# Reading a minibinder's interface with ZapA, one mutation at a time

The target is the cell division protein ZapA from Bacteroidales: MHRNAQGMMKDQDKINMEIKIGGEPIRLTVPFQNQELTRSVEEEINTLYATWRRSFPKRSDKGLLAMMVYQYASHYKELTVRYQEAFLKAEECLGKMEDLLD

The starting design is a minibinder of 91 residues: LSPKVRELLKQLGENMQKLADTLAQIGSIIAQDGEARRKLVAAHKAGDDKATDANLARIFKLQDQLLAKADKVIDIISKMSAILDQLRAER

In silico complex, binder last:
């Protein structure tokens, strides 16, 4: 949040990193506190890539990367849809509790 | 306090406890996912293909469990909402 000088200074502390995914270099500008997260993600993605290369030895590099993009995107969508529904129902429950107390 | 209202409040409390337990289970699944991902990377670096495959399979299973827990949270909250409707009708 940028409502105070210290919050704005944290958002200004960014670094340039280079990561490699499937041998492909990617240059990123990330907040300083996200360096470890960025390296962890790089390692996990490349481990999945190497593991799926063994399982699908004849699939193209582009094909493997497409499968990985779909896996991450579909899991993200499934989680966000379900948890958004849970939050909406929780708000409804809170409203019903307030109505009973009034 | 009518017997009906007392029973509905008891059921509400029971579902609140189930929600708390389910949230704790979600936290445990997230912790296990983190550990499995660390073991996956370590197994891959060691060239241990069987351990790599096992940890990847575990990660996918934990993802499925996390989705199932979201569905359980929705179910518990829906039951609590229905109990609140019944409490309103008893006023």
């Amino acid at each position: 949040m940028h409502r105070n000088a210290q919050g704005m200074m944290k958002d200004q502390d960014k670094i340039n990193m280079e990561i490699k995914i499937g041998g492909e270099p990617i240059r990123l500008t990330v907040p300083f506190q996200n360096q470890e997260l960025t390296r962890s993600v790089e390692e996990e993605i490349n481990t999945l890539y190497a593991t799926w290369r063994r399982s699908f030895p004849k699939r193209s590099d582009k094909g493997l990367l497409a499968m990985m993009v779909y896996q991450y995107a579909s899991h993200y969508k499934e989680l966000t849809v379900r948890y958004q529904e849970a939050f909406l129902k929780a708000e409804e429950c809170l409203g019903k509790m307030e109505d009973l107390l009034d | 306090l009518s017997p009906k209202v007392r029973e509905l409040l008891k059921q509400l409390g029971e579902n609140m406890q189930k929600l708390a337990d389910t949230l704790a289970q979600i936290g445990s699944i997230i912790a296990q996912d983190g550990e499995a991902r660390r073991k996956l990377v370590a197994a891959h670096k060691a060239g241990d293909d069987k351990a790599t495959d096992a940890n990847l399979a575990r990660i996918f299973k934990l993802q499925d469990q996390l989705l199932a827990k979201a569905d359980k949270v929705i179910d518990i909250i829906s039951k609590m909402s229905a109990i609140l409707d019944q409490l309103r009708a008893e006023r």

The site on ZapA is almost entirely helical and comes in two stretches, one from E43 to R54 and another from Q71 to the end of the chain. The binder's first helix meets the first stretch around target E43, E44 and T47. Its long second helix begins beside target R54, then runs past L79 and Y83 toward L100, with nonpolar contacts and salt bridges along the way.

Every structure here is a computed model of the complex, and every binding outcome is a prediction rather than a measurement. Each variant carries one mutation and is compared with the parent sequence, meaning the best design so far. Only a mutation that improves on the parent is carried forward.

## The binder's C-terminal end

The first variant changes S to Y at position 81. Relative to the parent sequence, the mutation seems to disfavor complex formation in the model. The serine sits on the second helix and forms a hydrogen bond with target K96. With tyrosine, the binder cannot be placed reliably, so there are no new contacts to inspect. One plausible reading is that the ring is too bulky for this spot.

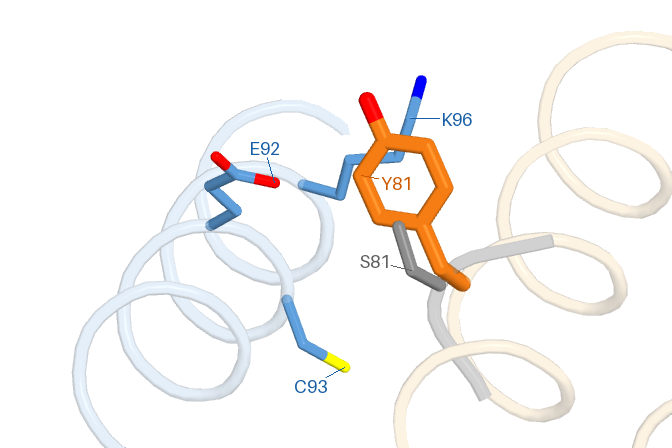
S to Y at position 81 is shown near target E92, C93 and K96, with the old side chain in gray, the new one in orange and the target's residues in blue. The close-ups each come from a single predicted structure, whose polar contacts are dashed; the text goes by what most predictions agree on, which may be fewer bonds.

Once R to L at position 91 is in the sequence, predicted affinity is about unchanged. This last residue of the binder, as arginine, hydrogen bonds to the backbone of target D99 and rests against L100. Leucine only grazes L100. Elsewhere, binder L84 loses target L100, while binder F60 picks up target W52. The terminal hydrogen bond appears dispensable.

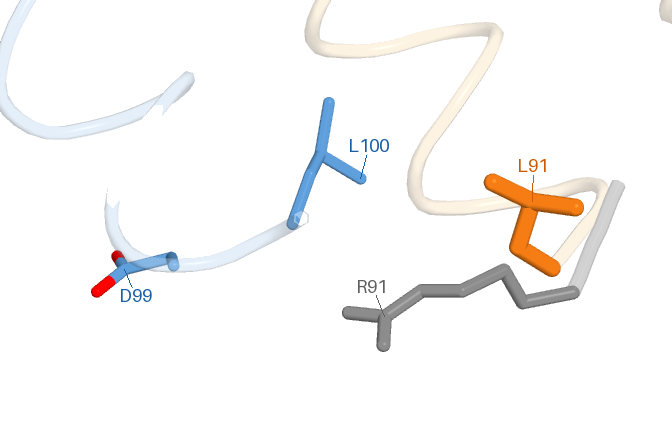
R to L at position 91 is shown beside target D99 and L100.

Following L to F at position 84, ZapA is expected to be bound about as well as by the parent. The leucine lies against target C93, K96, M97 and L100, and phenylalanine keeps all but L100. Further along, the backbone of binder L66 gains a hydrogen bond to target Y83, while binder L67 and I74 give up some packing. The patch seems to accept a larger nonpolar side chain without rewarding it.

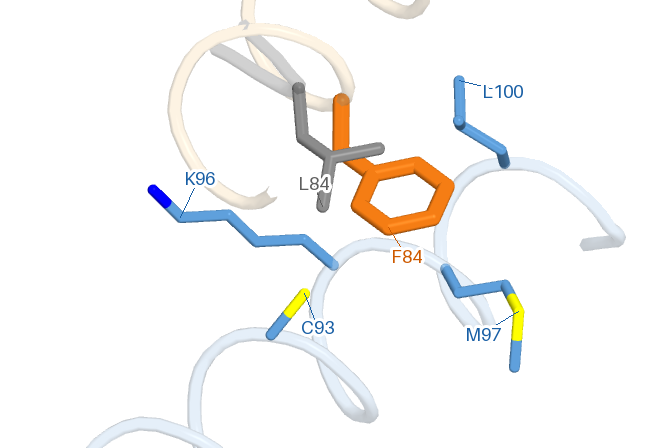
L to F at position 84 is shown among target C93, K96, M97 and L100.

Introduce L to R at position 87 and what you get is no real shift in predicted binding. Both side chains lean on target L100. Arginine has a long aliphatic stem below its charged tip, which may be enough to stand in for leucine here.

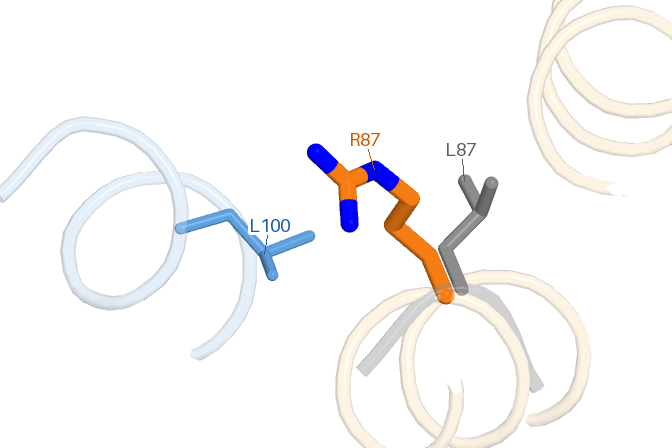
L to R at position 87 is shown next to target L100.

## Nonpolar contacts along the second helix

In this binder, L to V at position 66 does not appreciably alter modeled binding. Leucine, midway along the helix, sits against target L79, whereas the shorter valine only brushes H75 and L79. Binder F60 also gains a contact with target W52. Since trimming the side chain costs so little, the leucine's packing is probably a minor contribution.

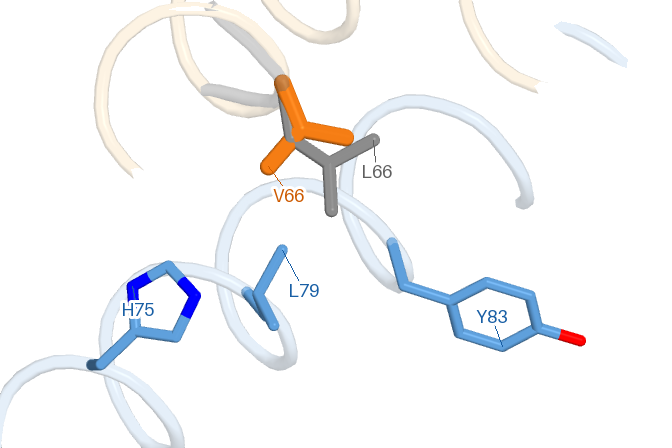
L to V at position 66 is shown with target H75, L79 and Y83.

Next comes L to R at position 84, and the predicted verdict is a loss. Leucine's contacts with target C93, K96, M97 and L100 give way to a complex too uncertain to interpret. Phenylalanine is tolerated at this position, so the likely problem is putting a positive charge into a largely nonpolar patch with a lysine beside it.

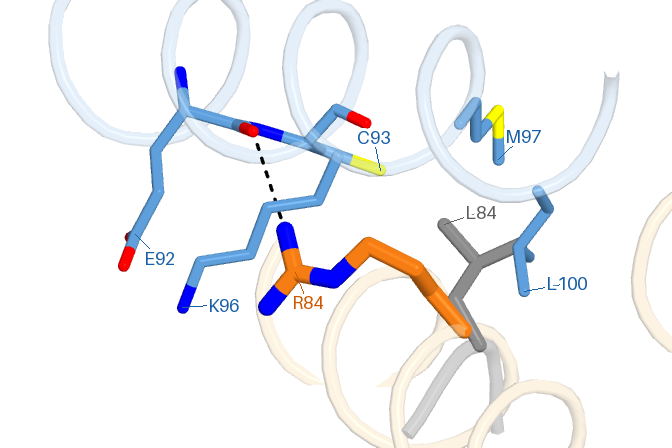
L to R at position 84 is shown with target E92, C93, K96, M97 and L100.

## Around target R54

Relative to the parent sequence, T to E at position 52 is predicted to disfavor complex formation. The threonine, near the start of the second helix, makes only glancing contact with target T47, T51 and R54. The glutamate variant yields no dependable binding geometry. An acid near target R54 might look attractive, and the contacts do not explain why it fares worse.

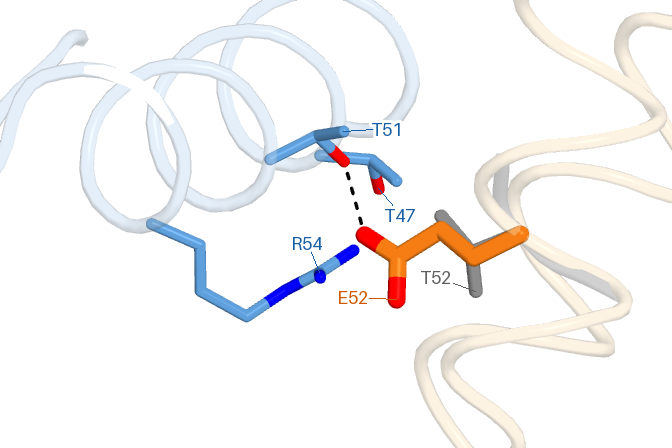
T to E at position 52 is shown near target T47, T51 and R54.

Once D to N at position 49 is in place, affinity is predicted to be higher. Aspartate both lies against target R54 and forms a salt bridge with it. Asparagine, similar in shape but neutral, keeps the packing and gives up the bridge, so the contacts alone do not account for the gain. Binder D53 also pairs with that arginine, and perhaps a second acid costs more to strip of water than it returns. This variant becomes the parent sequence.

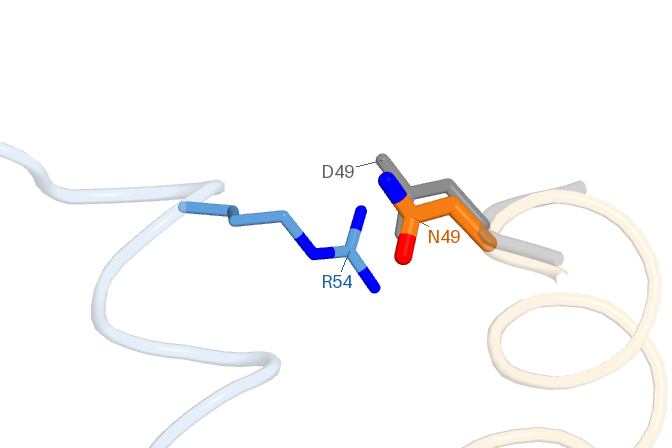
D to N at position 49 is shown beside target R54.

## The target's C-terminal stretch

Following R to K at position 88, the target should be bound about as well as by the new parent, according to the model. Arginine's salt bridge to target D99 disappears, and lysine settles against L100 instead. Binder D85 also gains packing against target K96. Either the bridge is worth little or the new contacts offset it. The parent keeps its arginine.

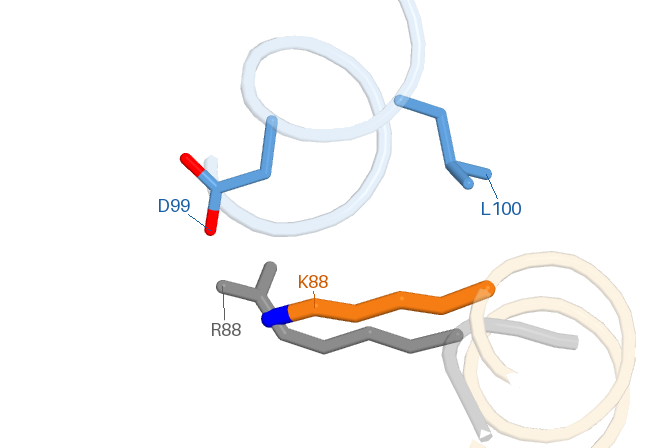
R to K at position 88 is shown with target D99 and L100.

Introduce L to R at position 84 again, now alongside binder N49, and what you get is a steep decline in predicted binding. In this parent the leucine nestles against target C93, K96 and M97. With arginine, no trustworthy arrangement of the complex emerges. Seeing a penalty in both backgrounds strengthens the inference that this position needs a nonpolar side chain.

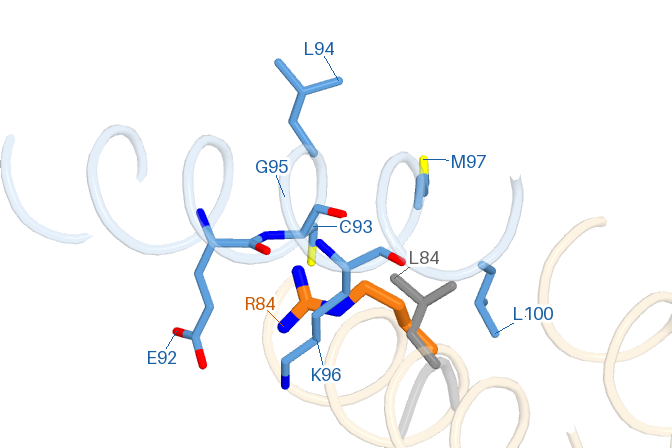
L to R at position 84 is shown with the variant laid onto the earlier design's pose, near target residues including C93, K96, M97 and L100.

## The surfaces around target T47 and R82

In this binder, L to F at position 40 greatly boosts predicted binding. From the first helix, leucine reaches only target T47. Phenylalanine keeps that contact and extends to L48 and T51. Its broad, flat ring probably covers nonpolar surface that leucine leaves open, such as the target's leucine side chain and threonine methyl groups. F40 joins N49 in the parent sequence.

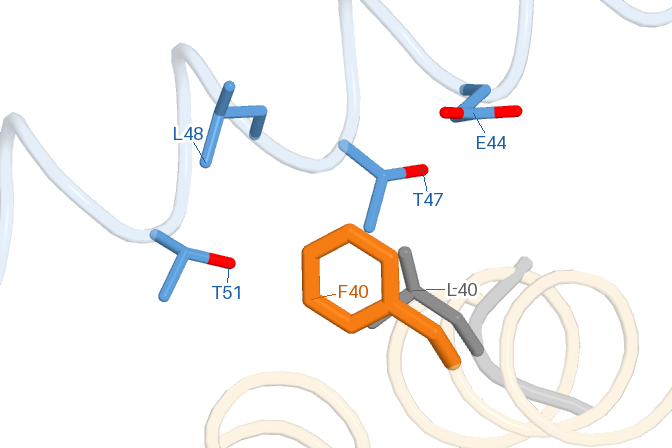
L to F at position 40 is shown with target E44, T47, L48 and T51.

The next mutation is A to E at position 70, and the computed verdict is neutral. Alanine, in the middle of the second helix, touches target R82 and Y83. Glutamate retains only R82 and forms no salt bridge with it, despite their opposite charges. Further away, binder S81 gains a hydrogen bond to target E92. There seems to be room for a longer, acidic side chain, but alanine stays.

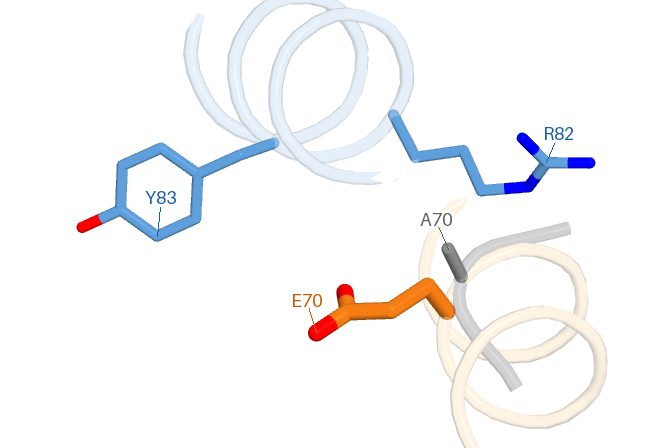
A to E at position 70 is shown beside target R82 and Y83.

Relative to the parent sequence, H to A at position 44 seems to make the modeled complex less favorable. Histidine, one turn from binder F40, rests on target T47, which alanine can hardly reach. Binder L67 also loses its contact with target H75, and a backbone hydrogen bond between binder S81 and target K96 goes. The simplest inference is that the histidine ring provides useful cover for T47, though the distant changes may contribute.

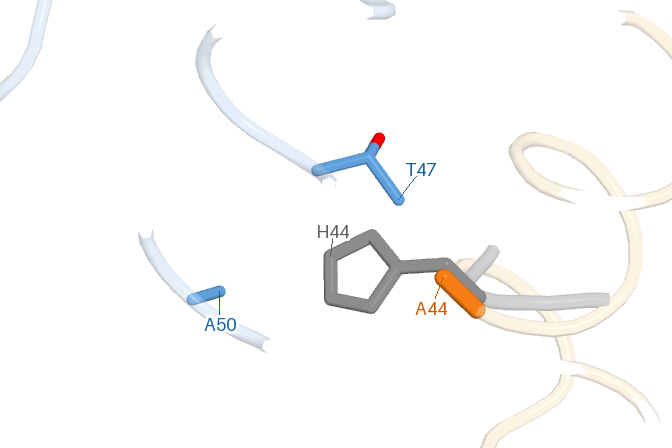
H to A at position 44 is shown near target T47 and A50.

## The middle of the second helix

Once L to H at position 66 is in the sequence, computed affinity is higher. Histidine preserves leucine's contact with target L79 and adds both packing and a hydrogen bond with Y83. Meanwhile, binder S81 trades its backbone hydrogen bond with target K96 for a hydrogen bond to E92.

The earlier valine variant loosens the L79 contact at no evident cost, which suggests that the benefit here comes from reaching Y83. Histidine suits a tyrosine neighbor because it offers both a flat ring and nitrogens that can hydrogen bond. H66 is carried forward with F40 and N49.

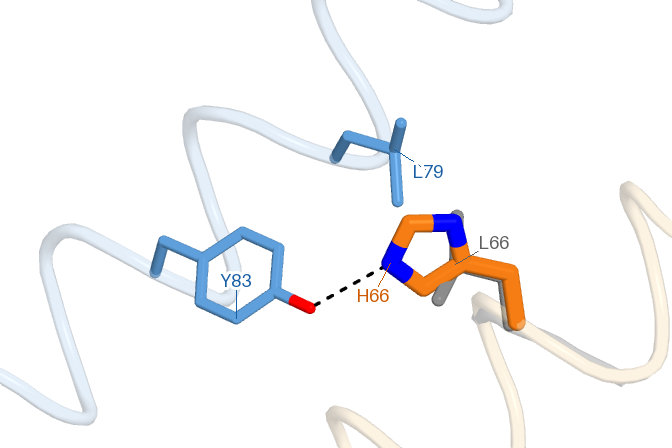
L to H at position 66 is shown with target L79 and Y83.

Following L to I at position 67, ZapA is predicted to be held about as well as by the parent. Leucine fits among target H75, E78, L79 and R82. Isoleucine, the same size but branched closer to the backbone, loses L79 and keeps the rest. Binder H66 still covers that target leucine, which may be why the change matters so little.

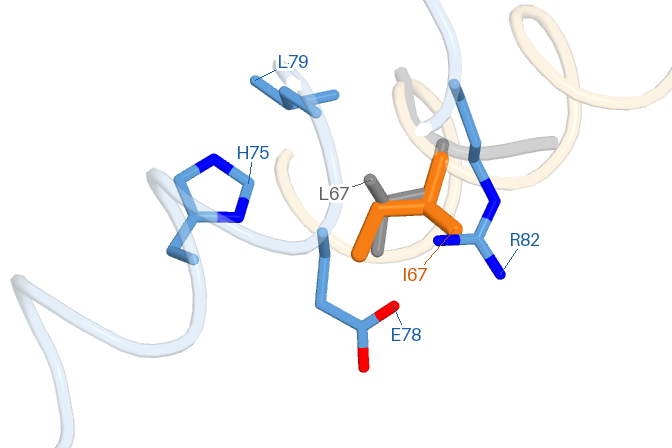
L to I at position 67 is shown among target H75, E78, L79 and R82.

Introduce F to Y at position 60 and you get essentially no shift in modeled binding. Phenylalanine presses against target W52 and Q71, and tyrosine replaces those contacts with a hydrogen bond to W52. Nearby, binder Q63 loses its hydrogen bond to target Q71, while binder T52 gains packing on target T51. The exchanges appear to cancel, a reminder to weigh a new hydrogen bond against whatever it displaces.

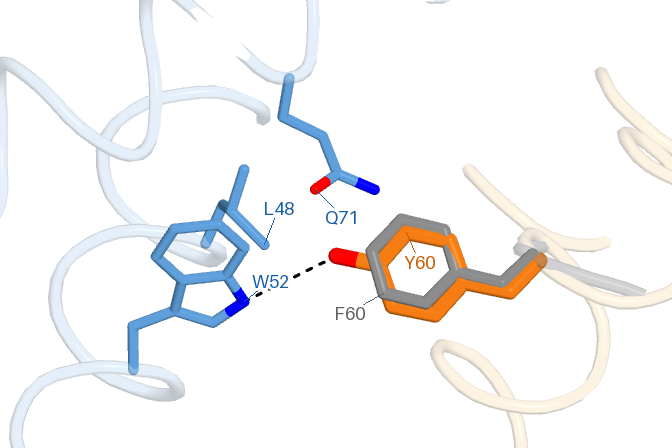
F to Y at position 60 is shown with target L48, W52 and Q71.

## Beside target D99 and R82

In this binder, R to Y at position 88 leaves predicted binding about where it is. Tyrosine keeps arginine's contact with target L100 but cannot form its salt bridge to D99. Binder S81 regains the backbone hydrogen bond with target K96. Lysine and tyrosine both drop the bridge without a clear penalty, so it looks optional.

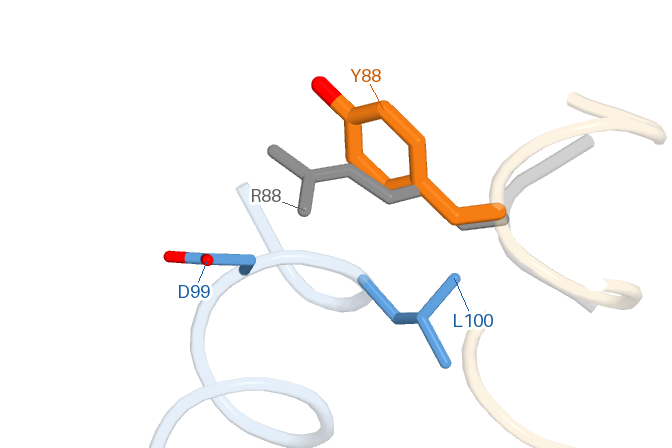
R to Y at position 88 is shown next to target D99 and L100.

For A to K at position 70, the predicted verdict is a large loss. Alanine contacts target R82 and Y83, while lysine lies against L79 and R82. Binder H66 loses its hydrogen bond to target Y83, although binder S81 gains a backbone hydrogen bond with target K96.

Glutamate also gives up the Y83 packing and is tolerated, so neither that nor length alone is a convincing cause. More likely, lysine's positive charge is unwelcome beside target R82, or its placement disrupts the histidine's hydrogen bond. The glutamate variant comes from a parent without H66, so these explanations cannot be separated.

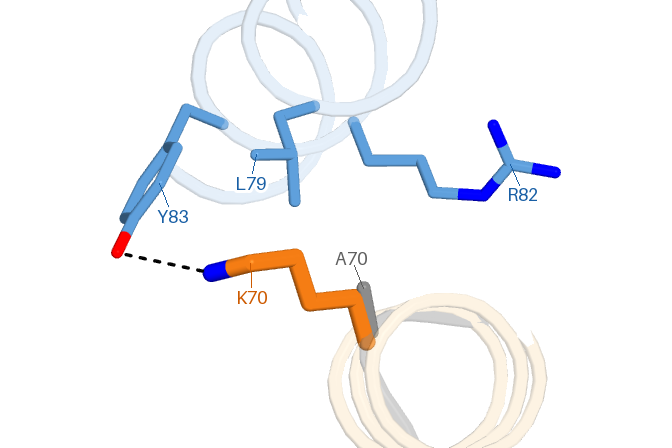
A to K at position 70 is shown with target L79, R82 and Y83.

## The whole interface

The best design of the series is: LSPKVRELLKQLGENMQKLADTLAQIGSIIAQDGEARRKFVAAHKAGDNKATDANLARIFKLQDQHLAKADKVIDIISKMSAILDQLRAER

It carries L to F at position 40, D to N at position 49 and L to H at position 66. Its predicted binding is far better than that of the starting design, and its interface is modeled with confidence.

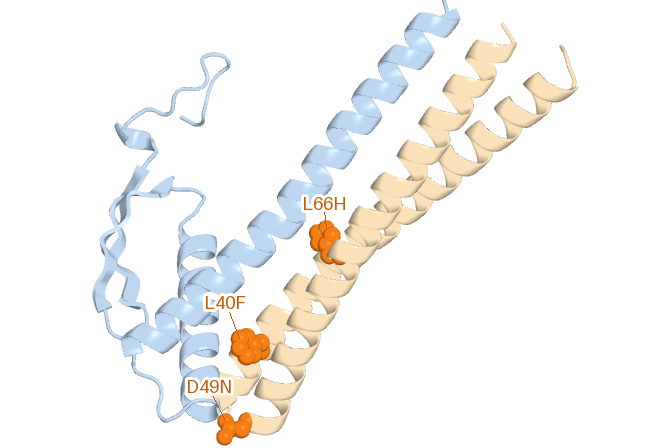
The whole final complex is shown with the target in pale blue, the binder in pale orange and the side chains that differ from the start as orange spheres.

On the binder's first helix, the predictions favor rings over the surface around target T47. Phenylalanine at position 40, which also reaches target L48 and T51, gives the largest predicted gain, and histidine is preferred to alanine at 44. On the second helix, they favor neutral asparagine over aspartate at 49, histidine at 66 to engage target Y83, and a nonpolar leucine or phenylalanine at 84 against target C93 and M97. Alanine is sufficient at 70, where glutamate is also tolerated in the parent tested.

Binder positions 87, 88 and 91 accept quite different side chains, and 60 and 67 accept conservative swaps. The salt bridges from binder R37, K45, D53, D71 and D85 appear in both the starting and final models, but their importance is untested. The predictions argue most strongly against lysine at 70 and arginine at 84, both of which put a positive charge near a basic target residue. They also favor keeping serine at 81 and threonine at 52, and avoiding a bulky tyrosine at the former or a glutamate at the latter.